Student: Which surface of the target does this nanobody cover?

Tutor: The target is a bacterial thioredoxin, and the nanobody sits over its active-site loop, the helix that follows, and neighbouring loop and helical segments. Every structure and outcome here is computed, with each verdict coming from a prediction of the interface and none from an experiment.

Student: Here is the target sequence: MHMHDPHPYSYDVEEANFDERVVARSQDAPILLDIGAEWCAPCKVLGPHLERLAKEYSGKFLLAKVDADENMRIAGKHKVRGFPTVIAYSRGAEFDRFHSSQPDHFLRQFIDKLISHHQSGA

And here is the starting nanobody: EVQLVESGGGLVQPGRSLTLSCAASGFTSSIVFTGWYRQAPGKQRELVAAIQDGVTLYADSVKGRFTISRDNAKNSIYLQMNSLRPEDTALYYCAAILSEDWTRKYWGQGTQVTVSS

This is the structural model for those sequences.
């Protein structure tokens, strides 16, 4: 079975397109910004899990993925201190964040809170 | 000054085992990443095994044969290498990232592992 199926709700982000693909795009839909690294073992667990949730939620949120080693300014701007770091964006601003791999119920609650926040216009 | 010192390398026959050790010292913040890399002659350095927050990651070529572990009390990282093959011949480096600056990876000087008949 293919462990990572492409879908329209997940995409890679770089320094050159961050403002367009995250800041501006977060006006249309809430975004989870997943900041990780190739050497980060928990990232290899969390990443596929978030991909599955992005597909399940069918565009109610989008998943933007950043490799911190290739995009140090993005990680620095967000003051990332460890990996994985997941930042919830809504309407051009950070709403909340978490660190480390988390169980499914935590991820769903975090995502649901972000979606509710985005829908309220806050 | 942060230092990582590897030990335990050597010349062994195929099918045998080795344990590599890496002692970390000179730091004032917690280690958020530890891992083992290797570099064979003429090849790029590659990640072999990593451990972070109890989660392990292995290169496909070593899965089931190598085990990474960490002893936080001794600030030490180990690589148990079983069923060694000639293609495991390489200079093995330990690496660490500290919580104070994730953009900086600290390296040891390496320990040679040679698997040959």
């Amino acid at each position: 079975m293919h462990m990572h199926d492409p879908h329209p709700y997940s995409y890679d982000v770089e320094e050159a397109n961050f403002d367009e693909r995250v800041v501006a795009r977060s006006q249309d839909a809430p975004i989870l910004l997943d900041i990780g690294a190739e050497w980060c073992a928990p990232c290899k667990v969390l990443g596929p899990h978030l991909e599955r949730l992005a597909k399940e939620y069918s565009g109610k949120f989008l998943l933007a993925k950043v490799d911190a080693d290739e995009n140090m300014r993005i990680a620095g701007k967000h003051k990332v201190r460890g990996f994985p770091t997941v930042i919830a964006y809504s309407r051009g601003a950070e709403f909340d964040r978490f660190h480390s791999s988390q169980p499914d119920h935590f991820l769903r609650q975090f995502i649901d809170k972000l979606i509710s926040h985005h829908q309220s216009g806050a | 000054e942060v230092q990582l010192v590897e030990s335990g390398g050597g010349l062994v026959q195929p099918g045998r085992s080795l344990t590599l050790s890496c002692a970390a010292s000179g730091f004032t913040s917690s280690i958020v990443f530890t891992g083992w890399y290797r570099q064979a002659p003429g090849k790029q350095r590659e990640l072999v095994a990593a451990i972070q927050d109890g989660v392990t990651l292995y290169a496909d070529s070593v899965k089931g044969r190598f085990t990474i572990s960490r002893d936080n009390a001794k600030n030490s990282i180990y690589l148990q290498m079983n069923s060694l093959r000639p293609e495991d011949t390489a200079l093995y480096y330990c690496a660490a990232i500290l919580s104070e600056d994730w953009t900086r990876k600290y390296w040891g000087q390496g320990t040679q592992v040679t698997v040959s008949s």

How do they meet?

Tutor: Numbering runs sequentially along each chain, without an antibody scheme. Binder F33 in CDR1 and I97 in CDR3 rest against target W39. In CDR2, Q52, V55 and L57 cover target A41, P42 and K44, and Q52 hydrogen-bonds to the backbone of target F83. CDR3 residues W102 and T103 reach the patch around target M72, A75 and F83. Each mutant is built on, and compared with, the best design so far, which we call the incumbent.

Student: What does V55→E in CDR2 do?

Tutor: It is predicted to be strongly deleterious. Valine lies against target A41 and P42, whereas the glutamate mutant has no reliable bound arrangement. Burying a carboxylate against these nonpolar residues probably costs hydration and offers little in return.

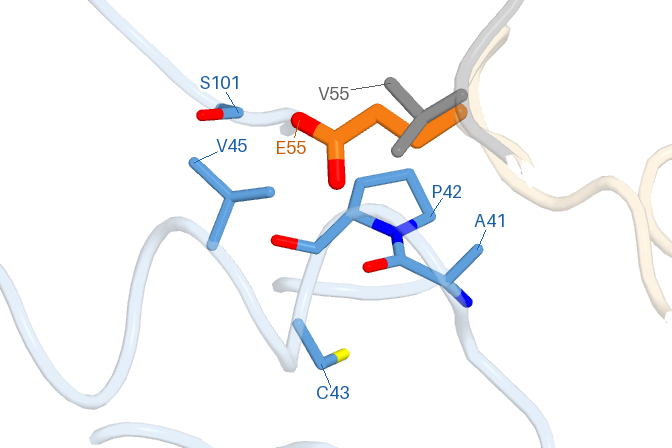
V55→E is overlaid on the earlier pose near target A41, P42 and V45, with the old side chain gray, the new one orange and target residues blue. These views use one predicted model apiece and draw its polar contacts as dashes; the discussion ignores those that don't recur across predictions.

Student: And T56→N, next door?

Tutor: Expect a much weaker binder. Threonine only grazes target A41, yet with asparagine the nanobody cannot be placed with confidence. So slight a contact does not explain so large an effect.

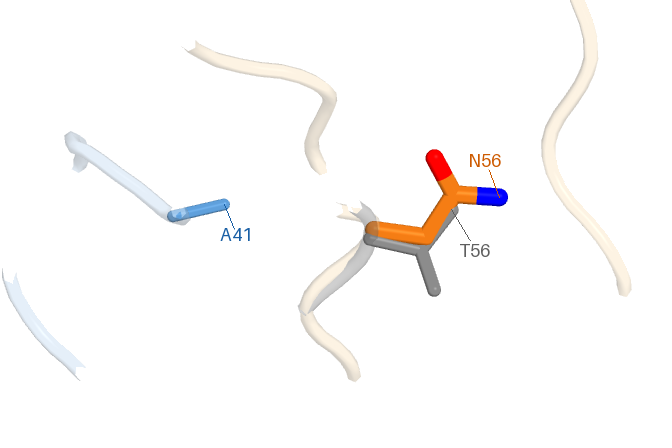
T56→N is superimposed on the earlier pose beside target A41.

Student: How about F33→E in CDR1?

Tutor: That substitution is predicted to be highly deleterious. Phenylalanine leans on the indole of target W39, and no dependable pose emerges with glutamate. A charged group is presumably a poor partner for that broad aromatic face.

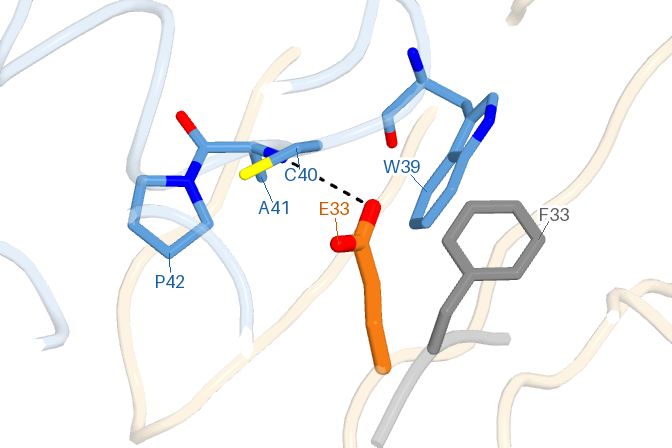
F33→E is shown with target W39, C40, A41 and P42.

Student: What happens with K105→A in CDR3?

Tutor: This mutant is expected to bind far more weakly. Lysine makes only marginal contact with target W39, and the alanine mutant's placement is uncertain. Losing the positive charge might matter, but the starting contacts give no clear reason.

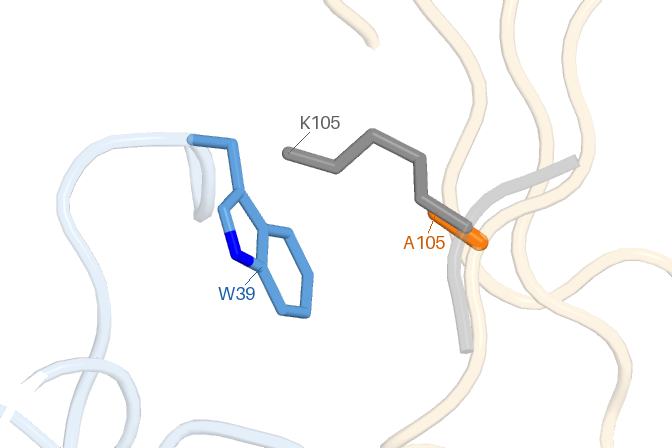
K105→A is laid onto the earlier pose next to target W39.

Student: And S99→G, in the same loop?

Tutor: It is predicted to be beneficial and becomes the incumbent. Serine skims target R81, and glycine skims V80 and R81, so little changes locally. Elsewhere, binder V32 comes to rest on target W39. Removing the side chain may let CDR3 settle differently and shift the whole fit.

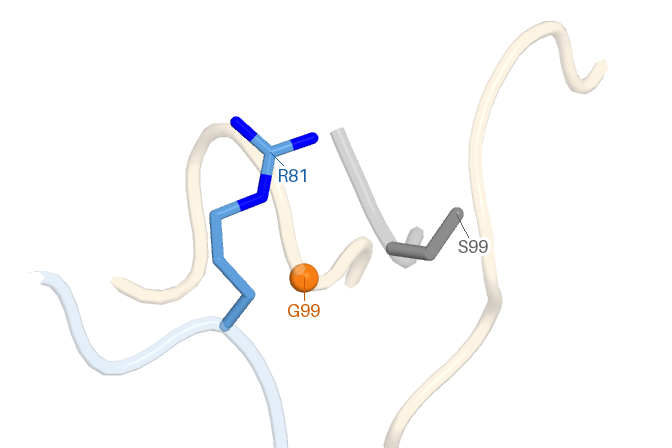
S99→G is shown beside target R81.

Student: What about L57→Y in CDR2 together with W102→L in CDR3?

Tutor: The pair is predicted to be strongly deleterious. In the incumbent, L57 contacts target A41 and K44, while W102 spreads across target A68, M72, A75 and F83. The mutant has no trustworthy pose. Tyrosine may crowd its site, or leucine may cover too little, but the two effects cannot be separated.

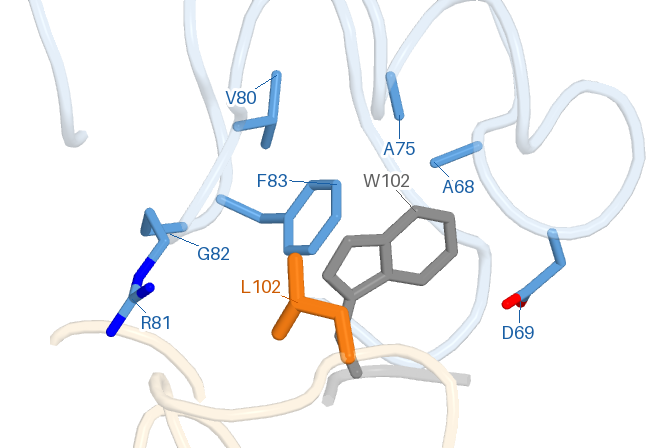
W102→L is overlaid on the earlier pose among target A68, A75, R81 and F83.

Student: And L57→M by itself?

Tutor: A much weaker binder is expected. Leucine's packing against target A41 and K44 gives way to an unresolved arrangement. Methionine is also hydrophobic, so I infer that leucine's branched, less flexible shape matters here.

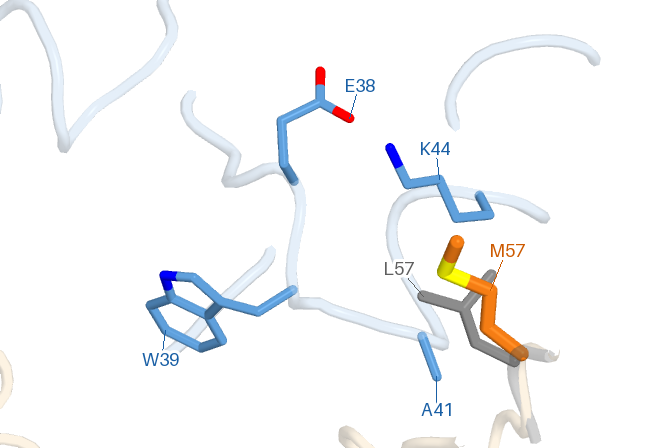
L57→M is superimposed on the earlier pose near target E38, W39, A41 and K44.

Student: What does G99→T do?

Tutor: It is predicted to be deleterious, so glycine stays. Both residues only brush target V80 and R81. Elsewhere, binder T34 and A50 gain packing on target W39, and binder K105 forms a salt bridge with target D69, but binder F33 loses its contact with W39. A branched residue may restrict the loop and shift the interface. New contacts alone do not make a better design.

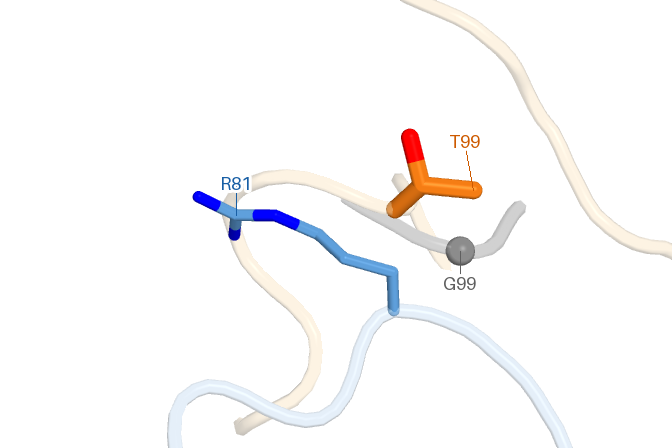
G99→T is shown next to target R81.

Student: How does A50→Y in CDR2 fare alongside W102→F?

Tutor: This mutant is expected to be a far weaker binder. A50 lies at the edge of contact with target W39 and A41, and W102 covers the patch around target A75 and F83. With both replaced, the pose is uncertain. Tyrosine could be too bulky or phenylalanine too small, and either might be responsible.

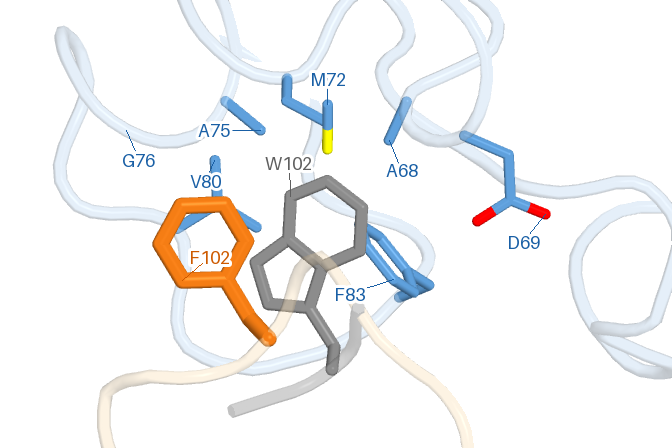
W102→F is shown among target A68, M72, A75 and F83.

Student: And W102→I alone?

Tutor: It is predicted to be highly deleterious. Isoleucine keeps contact with target F83 but trades A68, M72 and A75 for V80 and R81, and binder V32 comes off target W39. This substitution isolates position 102, and it suggests that a small aliphatic group cannot stand in for the wide, flat indole.

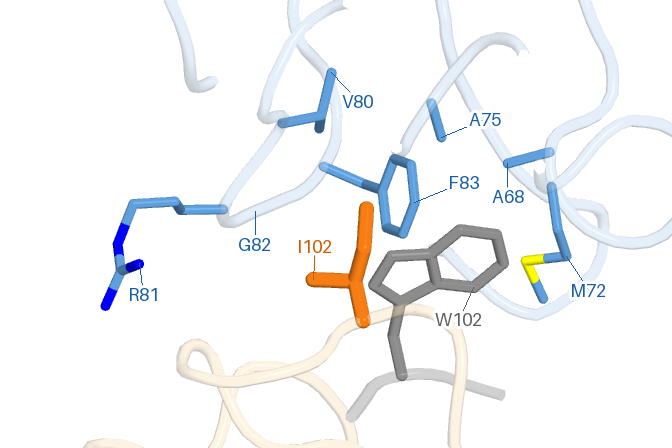
W102→I is shown with target A68, M72, A75, V80, R81 and F83.

Student: What about Q52→R in CDR2?

Tutor: Binding is expected to be much weaker. Glutamine sits against target P42, while the arginine mutant finds no convincing placement. A longer, charged side chain is probably hard to accommodate beside the active-site loop.

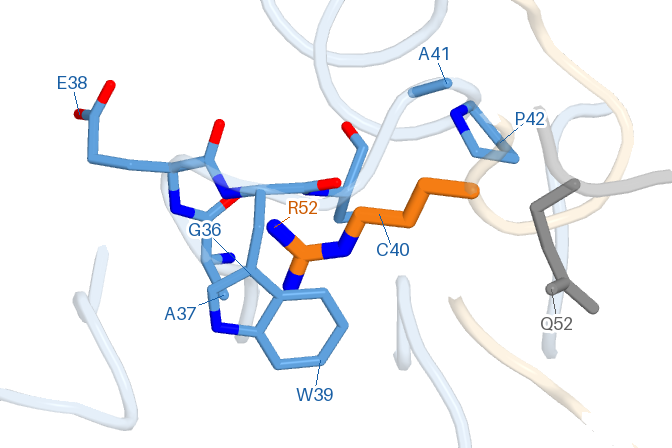
Q52→R is laid onto the earlier pose near target W39, C40, A41 and P42.

Student: What comes of combining F33→A and V55→I?

Tutor: Together they are predicted to be beneficial, and both join G99 in the incumbent. Alanine still touches target W39, and isoleucine keeps valine's contacts with target A41 and P42. Binder A50 gains packing on W39 as binder V32 loses it. Binder W102 leaves target A68 and M72, lies against target R81 and hydrogen-bonds to its backbone. A smaller residue 33 may let W39 nestle differently, and isoleucine adds nonpolar surface, but neither substitution can be credited alone.

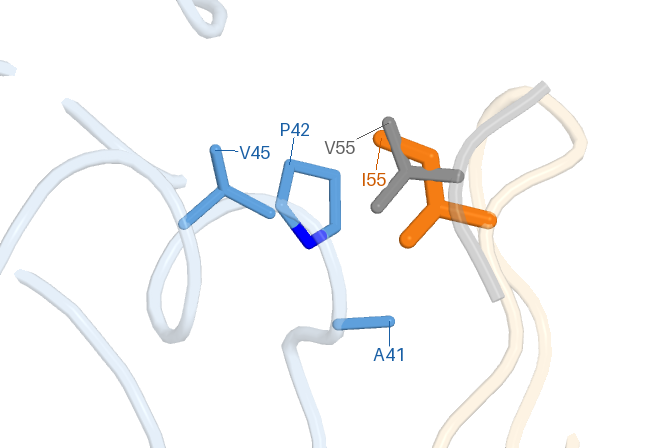
V55→I is shown with target A41, P42 and V45.

Student: And Q52→H on that background?

Tutor: The substitution is predicted to be strongly deleterious. Here glutamine both contacts target P42 and hydrogen-bonds to the backbone of target F83. Histidine leaves the pose in doubt. It can form hydrogen bonds too, but its rigid ring may present them at an unsuitable angle.

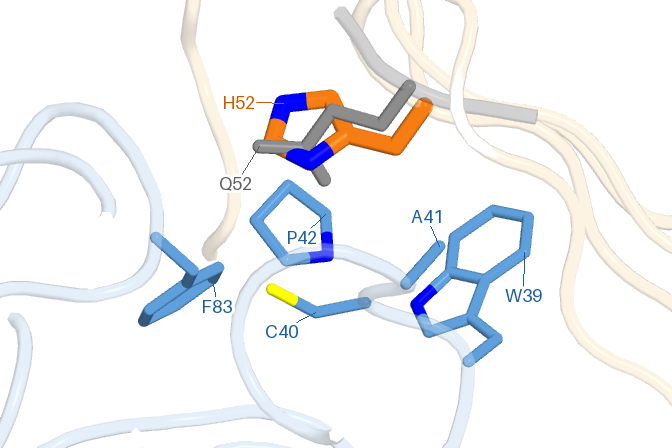
Q52→H is shown near target W39, P42 and F83.

Student: What does D53→W do in CDR2?

Tutor: It gives what is expected to be a far weaker binder. Aspartate scarcely reaches target P42, and the tryptophan mutant cannot be positioned reliably. Added bulk or an altered loop shape could be involved, though the contacts do not settle it.

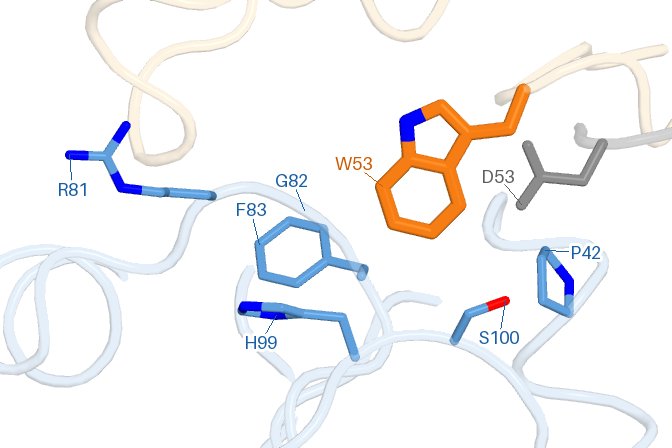
D53→W is shown with target P42, R81, G82 and F83.

Student: How about A33→E?

Tutor: That is predicted to be highly deleterious. Alanine rests on target W39, and glutamate again yields no credible pose. It fares badly whether it replaces a large or a small nonpolar residue, which points to charge more than size.

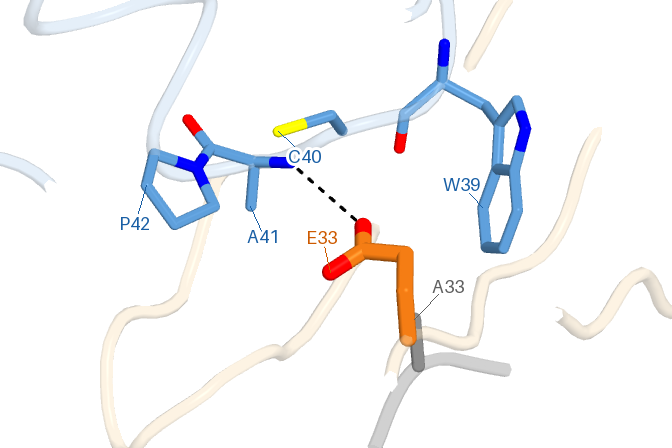
A33→E is shown beside target W39, C40, A41 and P42.

Student: And T103→L in CDR3?

Tutor: This mutant is expected to be a stronger binder and takes over as the incumbent. Threonine only grazes target M72 and A75, whereas leucine packs against A75 and F83. The longer nonpolar side chain seems to reach hydrophobic surface that threonine leaves uncovered.

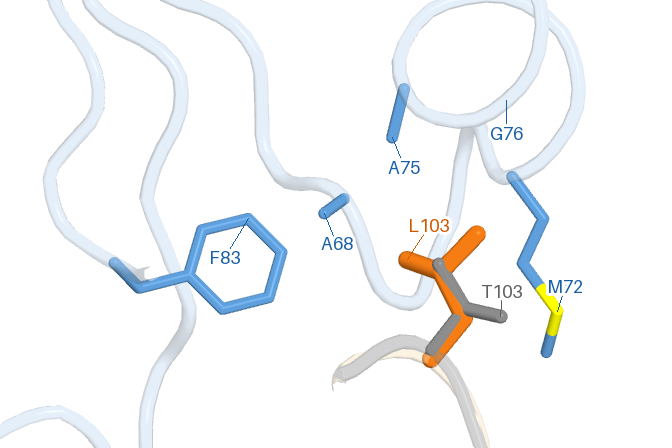
T103→L is shown among target M72, A75, G76 and F83.

Student: What about Q52→N?

Tutor: It is predicted to be strongly deleterious. Glutamine contacts target P42 and bonds to the backbone of target F83, while the asparagine mutant has no well-defined placement. Asparagine keeps the amide but is one methylene shorter, so reach probably matters as well as chemistry.

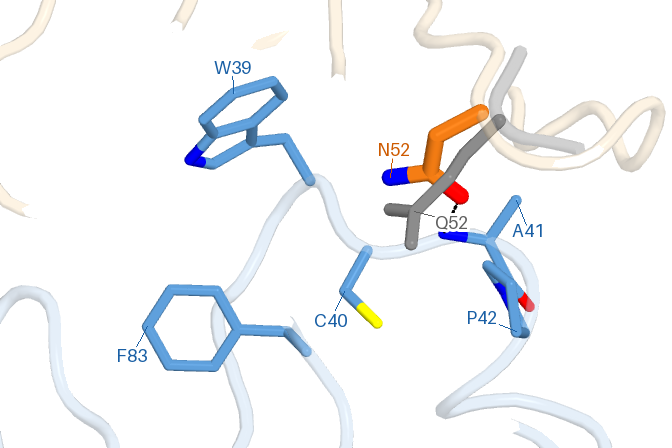
Q52→N is shown with target W39, P42 and F83.

Student: Which design comes out best overall?

Tutor: The one carrying F33→A, V55→I, S99→G and T103→L. It is expected to be a much stronger binder than the start, and its interface is modelled with confidence. Its sequence is: EVQLVESGGGLVQPGRSLTLSCAASGFTSSIVATGWYRQAPGKQRELVAAIQDGITLYADSVKGRFTISRDNAKNSIYLQMNSLRPEDTALYYCAAILGEDWLRKYWGQGTQVTVSS

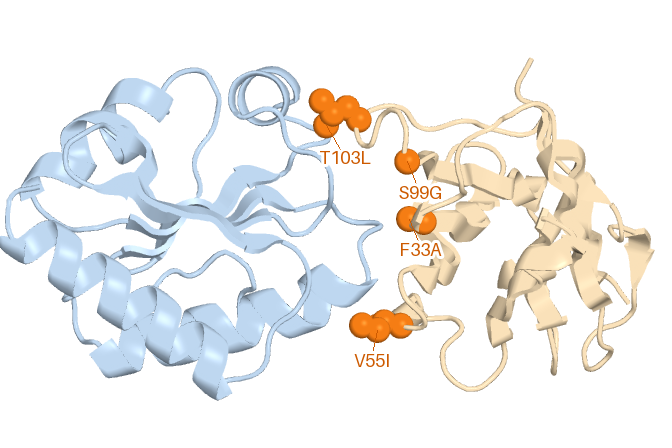
The final complex is shown with the target pale blue, the binder pale orange and the side chains that differ from the start as orange spheres.

Student: So what does this target want from a binder?

Tutor: The predictions favor a nonpolar surround for target W39, supplied by binder A33, A50, L57, I97, W102 and framework L47. Over target A41 and P42 they favor branched hydrophobic residues, with isoleucine at 55 and leucine at 57. Glutamine at 52 reaches the backbone of target F83, and arginine, histidine and asparagine are all poor replacements.

In CDR3, they favor glycine at 99, tryptophan at 102 against target R81, G82 and F83, and leucine at 103 against target A75 and F83. Lysine is worth keeping at 105, where it pairs with target D69 in the final model.

They argue against glutamate at 33 or 55, methionine at 57 and a smaller side chain at 102. They also advise care at binder D53 and T56, where the substitutions tried are costly even though those residues hardly touch the target.